Design review: a minibinder against an Exiguobacterium diguanylate cyclase

The target is a diguanylate cyclase domain-containing protein from an unclassified Exiguobacterium, and the sequence used may be just one domain of it. The site is a β-strand flanked by helices and by a short stretch rich in phenylalanine.

Target sequence: MFVIRRNKDFFTARSRAETITYAENVLLRLNDPFFFDSTAMQVTPSIGIARYPEDGRTTSLLLIRADEAMYTVKQEEKNAYRFK

Starting binder, 89 residues: MNYTDEFLDVASFEDKEKGVTIRLELYRRRDEKGKVDLVFVAFISVNGKVVVVIVIQLEFLEKRVITEKDDREAYNQVLSKMVEAYKEL

Folding the sequences together gives this model.
Amino acid sequence: MFVIRRNKDFFTARSRAETITYAENVLLRLNDPFFFDSTAMQVTPSIGIARYPEDGRTTSLLLIRADEAMYTVKQEEKNAYRFK
Amino acid sequence: MNYTDEFLDVASFEDKEKGVTIRLELYRRRDEKGKVDLVFVAFISVNGKVVVVIVIQLEFLEKRVITEKDDREAYNQVLSKMVEAYKEL
């Protein structure tokens, strides 16, 4: 049974869709208030996301690309988020 | 563009059924002007392969001095928000 040994590829495709949904859920939760010293404090998150393989095939490159994307959001002053 | 990162903490959580692991690292980032922000790096893995990286920078609009207590409170809240986001899948 040759194809069974490719469970990783098959599972990865479905799990990738779920991880994208998860990243979107994270973005939503980051809009909830933060509390410091029991007081709600205004914090502005800037967020960058990088995805295998479109944004790179190594963890190091993904990190670089996500950090670059985060920095671009910060520079725009519109509190937007970006992939890449 | 020029900055330094100081590693502060790391935690992870796992969904063994789906083979998903989320690792969250906290850094203190200092720019050329001495401004300090908190930066989180989330690594989302499936079966040992990192498939998504998220970088989150929290800017404190009203507070310029970030203390160790602030680090802890920010870390716990980001981690909690990430766990809750996962439960919503």

The binder's fourth strand pairs with the target's backbone from Thr44 to Tyr52, while its helix lies across the target's Tyr22, Val26, Leu30, Phe34 and Phe36. All structures and outcomes here are predictions from a model, untested by experiment. Each candidate makes replacements in the parent sequence, meaning the best binder so far, and is compared with it.

Candidate 1. V52T + R72K + K81R is predicted to be harmless, with no real gain, so the parent sequence stays. In the binder's helix, Arg81 keeps lysine's hydrogen bonds to the target backbone at Arg29, Asp32 and Pro33, as suits another long cation. Binder position 52 only grazes the target with either residue, and position 72 makes no lasting contact.

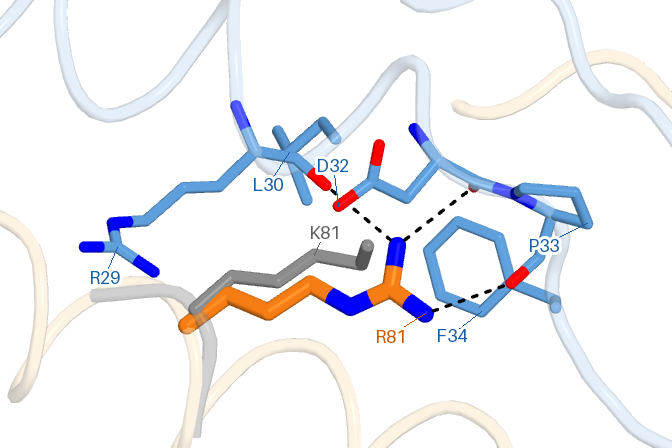
K81R beside target Arg29, Leu30 and Asp32 to Phe34, with the old side chain gray, the new one orange and target residues blue. The close-ups each come from a single predicted structure, whose polar contacts are dashed; the discussion ignores those that don't recur across predictions.

Candidate 2. E73L + V78M is expected to leave binding about where it is and is not kept. In the helix, Leu73 still rests on the target's Phe36, shedding both a repulsion from its Asp37 and a hydrogen bond to that residue's backbone. The longer Met78 reaches target Leu30 as well as Phe34, but binder Lys81 loses Leu30. These gains and losses may cancel.

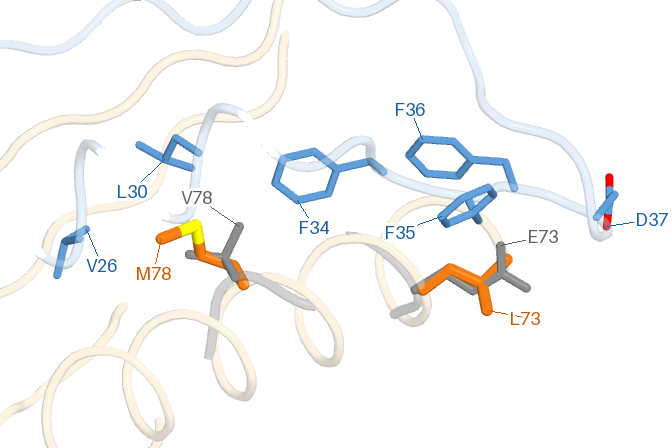
E73L and V78M with target Val26, Leu30 and Phe34 to Asp37.

Candidate 3. D37E + V52T + Q57Y is predicted to strengthen binding and becomes the parent sequence. On the pairing strand, Tyr57 keeps glutamine's backbone bond to target Ser46 and its contact with Met70, and adds packing against Ser46 and Lys74. On the neighboring strand, binder position 37 exchanges a salt bridge with target Lys74 for a hydrogen bond to Tyr71. Binder Thr52 remains peripheral. The broad ring covering more surface is a plausible cause, though no replacement is tested alone.

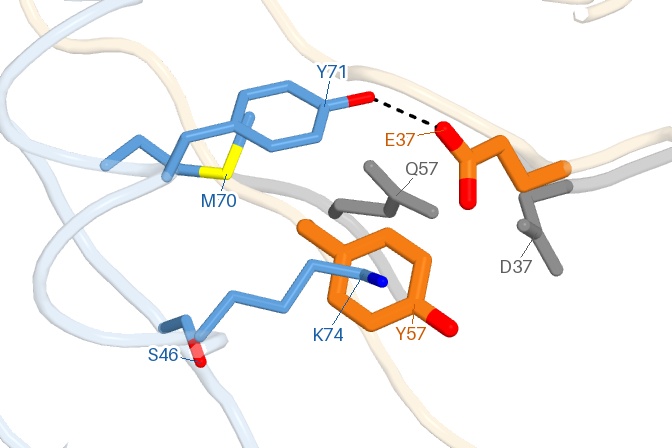
Q57Y and D37E with target Ser46, Met70, Tyr71 and Lys74.

Candidate 4. V46I + E73Y + M82F is expected to hurt and is dropped. Binder Tyr73 lies against target Phe36 and Asp37 without glutamate's repulsion, but Ile46 loses valine's contact with target Phe11. In the helix, Phe82 still touches target Val26 but no longer packs against Tyr22, and binder Ile54 loses that ring too. Flexible methionine may fit beside Tyr22 more easily than a rigid ring.

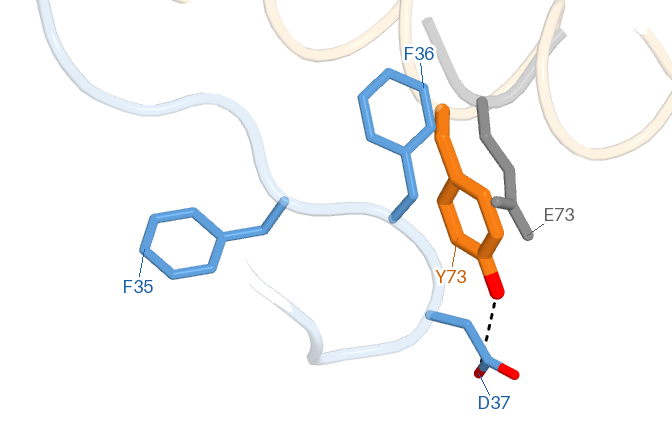
E73Y with target Phe35, Phe36 and Asp37.

Candidate 5. With L58F + R64K + Y86I, the binder is predicted to bind far worse, and the parent sequence stands. On the pairing strand, Phe58 retains target Phe34 and Val43 but loses leucine's contact with Pro45. Loop residue 64 gives up a glancing touch on target Met41. Binder Ile86 still meets target Tyr22, yet Ile54 and Met82 lose their hold on it. An oversized residue at 58 might displace the binder, but the blame cannot be assigned.

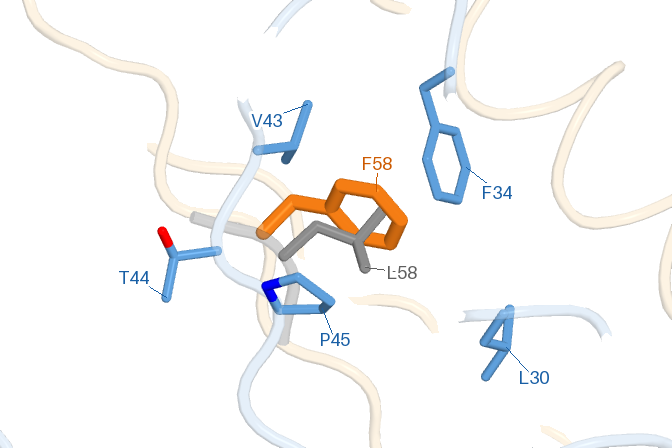
L58F with target Leu30, Phe34 and Val43 to Pro45.

Candidate 6. F43N + L61V + K81V is predicted to be harmless but no better, and is not adopted. Binder Asn43 largely gives up phenylalanine's packing on target Thr59, while loop residue Val61 keeps its backbone bond to Gln42 and adds Val43. Binder Val81 forfeits lysine's hydrogen bonds and instead packs against target Val26, Arg29 and Leu30. Those bonds thus seem dispensable, perhaps because nonpolar contact compensates.

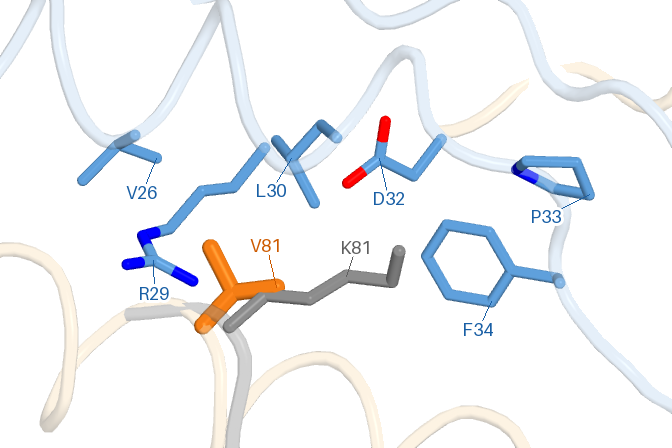
K81V with target Val26, Arg29, Leu30 and Asp32 to Phe34.

Candidate 7. Y57L + A85P + E88A is predicted to weaken binding and is set aside. Binder Leu57 keeps the strand pairing but lacks tyrosine's packing on target Ser46. Pro85, which has no amide hydrogen and tends to distort helices, loses alanine's backbone bond to target Asn25. Binder Ala88 cannot form glutamate's salt bridge with target Arg29. Any of these could contribute.

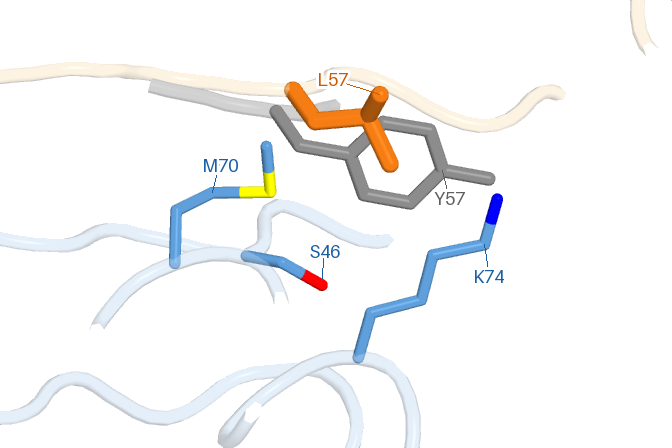
Y57L with target Ser46, Met70 and Lys74.

Candidate 8. R29N + E59Q is predicted to be harmful, leaving the parent sequence in place. The binder's Arg29, on its second strand, forms a salt bridge with target Asp67 and a hydrogen bond with Tyr71. The short, neutral asparagine makes neither, and binder Tyr3 also loses its bond to Asp67. Since binder Gln59 preserves the backbone bond to target Thr44, the lost arginine is the likelier cause.

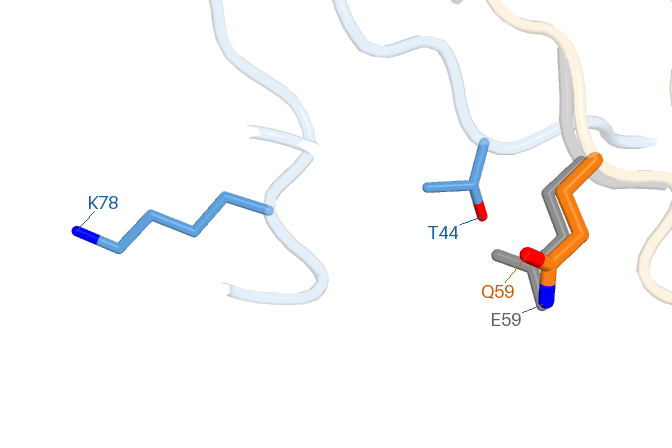
E59Q with target Thr44 and Lys78.

Candidate 9. F43T + I56Y is expected to hurt badly and is discarded. Binder Thr43 loses target Thr59, but candidate 6 tolerates nearly the same loss. Suspicion therefore falls on the pairing strand, where Tyr56 keeps isoleucine's contacts with target Leu30 and Ile47 and extends to Val26, which binder Met82 no longer touches. The large, polar-tipped ring may crowd this nonpolar space.

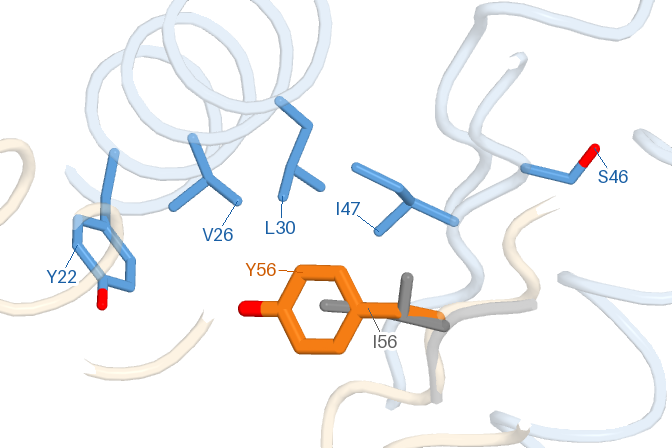
I56Y with target Tyr22, Val26, Leu30, Ser46 and Ile47.

Candidate 10. K69E + E84D is predicted to make little difference, so neither helix replacement is retained. Reversing the charge at binder position 69 removes a salt bridge with target Asp37, while Asp84 preserves glutamate's packing and salt bridge with target Arg29. The lost pair may be worth little because water competes for exposed charges.

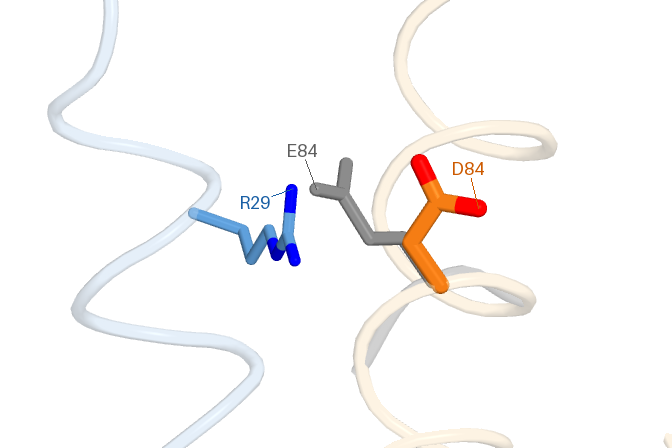
E84D with target Arg29.

Candidate 11. V55W + E73F is expected neither to help nor to hurt, and the parent sequence stays. Binder Trp55 keeps valine's backbone bond to target Gly48 and its packing on Ala66, Asp67 and Met70, adding packing and a hydrogen bond at Leu63. Binder Phe73 adds packing on target Asp37 to that on Phe36 and removes a repulsion. There is apparently room for both rings, though the extra contact brings no predicted gain.

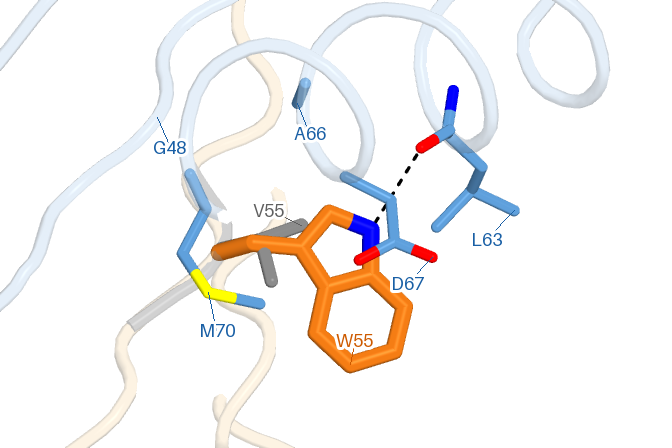
V55W with target Gly48, Leu63, Ala66, Asp67 and Met70.

Candidate 12. F60G + D71I is predicted to be helpful and becomes the parent sequence. In the loop after the pairing strand, Gly60 gives up phenylalanine's packing on target Phe36, Met41 and Val43, and only brushes Met41. Binder position 71 has no lasting contact before or after. Nearby, binder Leu58 gains target Leu30, and Glu59 gains packing on Thr44 and a salt bridge with Lys78. Glycine may let the strand end settle, or isoleucine may favor the binder's fold; the contacts do not decide between them.

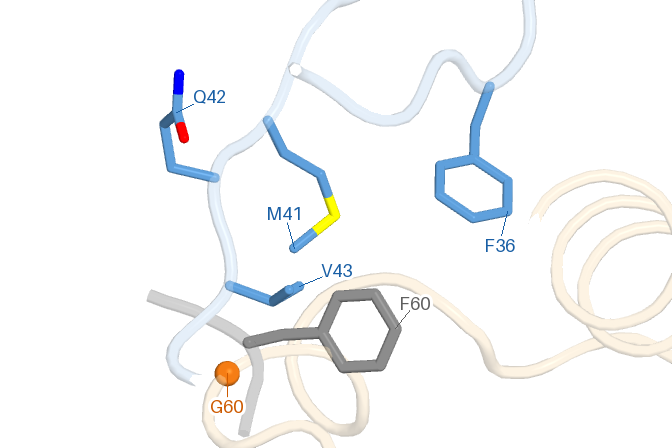
F60G with target Phe36 and Met41 to Val43.

Candidate 13. Binding is predicted to stay about level with V46A + E84M, which is not carried forward. Binder Val46, on the third strand, now only skims target Phe11, so alanine has little to lose. Binder Met84 lies against target Arg29 as glutamate does, suggesting that this contact needs no charge.

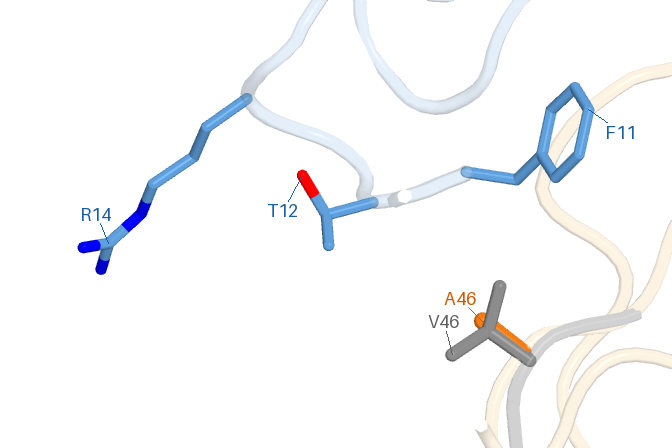
V46A with target Phe11, Thr12 and Arg14.

Candidate 14. V20Q + I54D + V78G is predicted to weaken binding severely and is rejected. The complex cannot be modelled reliably, so only the old contacts are informative. Binder Ile54 packs against target Tyr22 and Ile49, Val78 against Leu30 and Phe34, and Val20 has no regular partner. Aspartate would put a charge in nonpolar surroundings, while glycine removes packing and could loosen the helix.

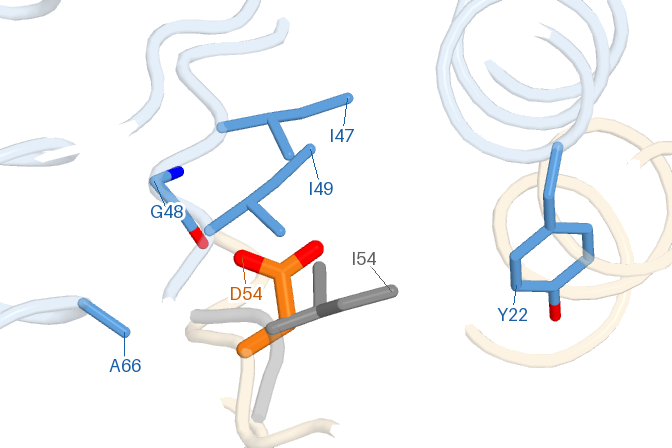
I54D, overlaid on the parent's pose, with target Tyr22, Ile47 to Ile49 and Ala66.

Candidate 15. I44V + V51I + V53A is predicted to be harmless, without improving on the parent sequence, which stays. Binder position 44 just grazes target Tyr22 either way, and Ile51 and Ala53 keep their backbone bonds to target Tyr52 and Ala50. Alanine retains target Leu62 but loses Leu63 and Ala66. Binder Phe43 picks up Leu63, which may compensate.

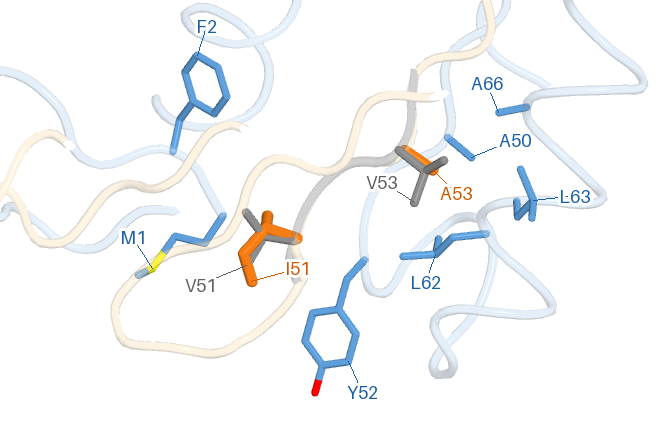
V53A and V51I with target Met1, Phe2, Ala50, Tyr52, Leu62, Leu63 and Ala66.

Candidate 16. I44Y + L58Q + K81L is predicted to bind worse and is not kept. Binder Tyr44 gains packing on target Thr19 and Tyr22. Binder Leu81 loses lysine's hydrogen bonds and target Phe34, much as the tolerated valine does in candidate 6. Binder Gln58 keeps leucine's neighbors, target Leu30, Phe34, Val43 and Pro45, and bonds to the Leu30 backbone. Burying its polar amide there may cost more than that bond returns.

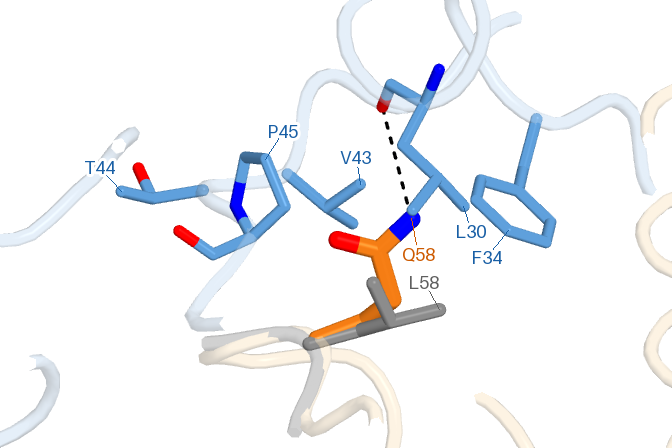
L58Q with target Leu30, Phe34 and Val43 to Pro45.

Candidate 17. V41W + Y86N is expected to have little effect, and the parent sequence is unchanged. On the third strand, Trp41 meets target Leu63 just as valine does. Near the helix end, Asn86 trades tyrosine's packing on target Tyr22 for a hydrogen bond to Arg14. A ring at 86 thus seems optional, which hints that Y86I is not the main problem in candidate 5.

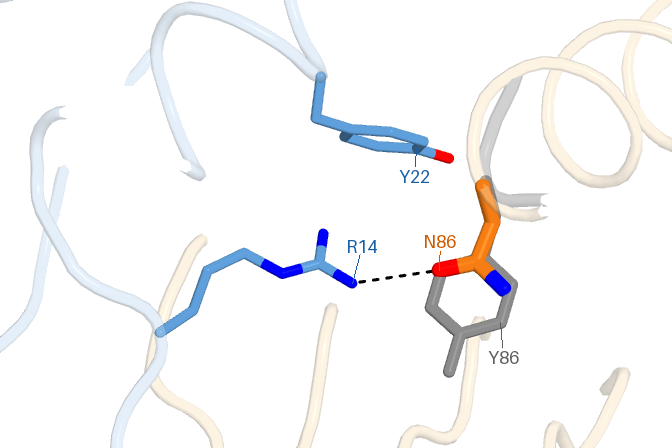
Y86N with target Arg14 and Tyr22.

Candidate 18. T52V + D70E + K81R is predicted to bind about as well as the parent sequence and does not replace it. Binder Val52 gains packing on target Thr19, and Glu70 escapes a repulsion from target Asp37 while brushing Phe36. Binder Arg81 again preserves lysine's hydrogen bonds. The even result on restoring valine suggests that V52T contributes little to candidate 3.

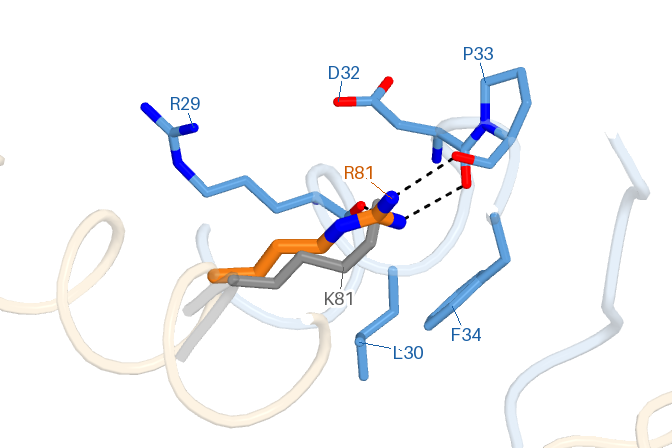
K81R with target Arg29, Leu30 and Asp32 to Phe34.

The best design overall is candidate 12, which carries D37E + V52T + Q57Y + F60G + D71I. It is predicted to bind far better than the starting binder, and its interface is modelled with confidence.

Final sequence: MNYTDEFLDVASFEDKEKGVTIRLELYRRRDEKGKVELVFVAFISVNGKVVTVIVIYLEGLEKRVITEKDIREAYNQVLSKMVEAYKEL

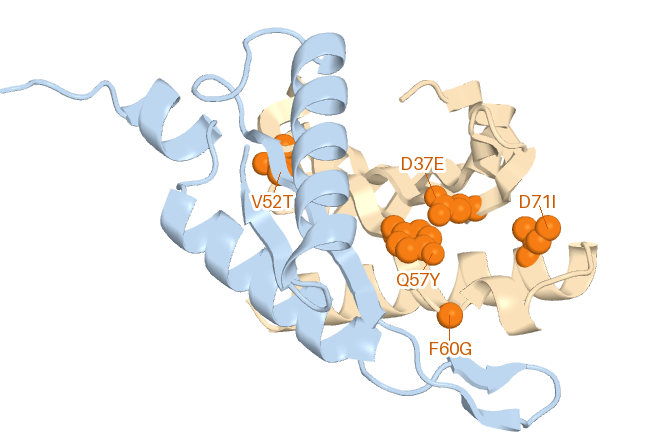
The final complex, with the target pale blue, the binder pale orange and side chains that differ from the start as orange spheres.

The predictions favor a binder strand that pairs, through positions 51, 53, 55, 57 and 59, with the target's Tyr52, Ala50, Gly48, Ser46 and Thr44. The intervening positions appear the most demanding. They favor Ile54 against target Tyr22 and Ile49, Ile56 against Leu30 and Ile47, and Leu58 among Leu30, Phe34, Val43 and Pro45. Every candidate placing a ring or a polar group at one of these is predicted to bind worse, though always alongside other replacements. The opposite face is more accommodating, accepting alanine at 53 and tryptophan at 55.

Around this strand, the predictions favor tyrosine at binder position 57 over target Met70 and Lys74, arginine at 29 facing target Asp67, and glycine at 60 together with isoleucine at 71. The helix is best left with nonpolar Val78, Met82 and Ala85 covering the target's surface from Tyr22 to Phe34, and glycine or proline is best avoided there. Binder positions 69, 81 and 84 can tolerate losing their original charge, and extra bulk at 41, 55 or 73 offers no predicted advantage.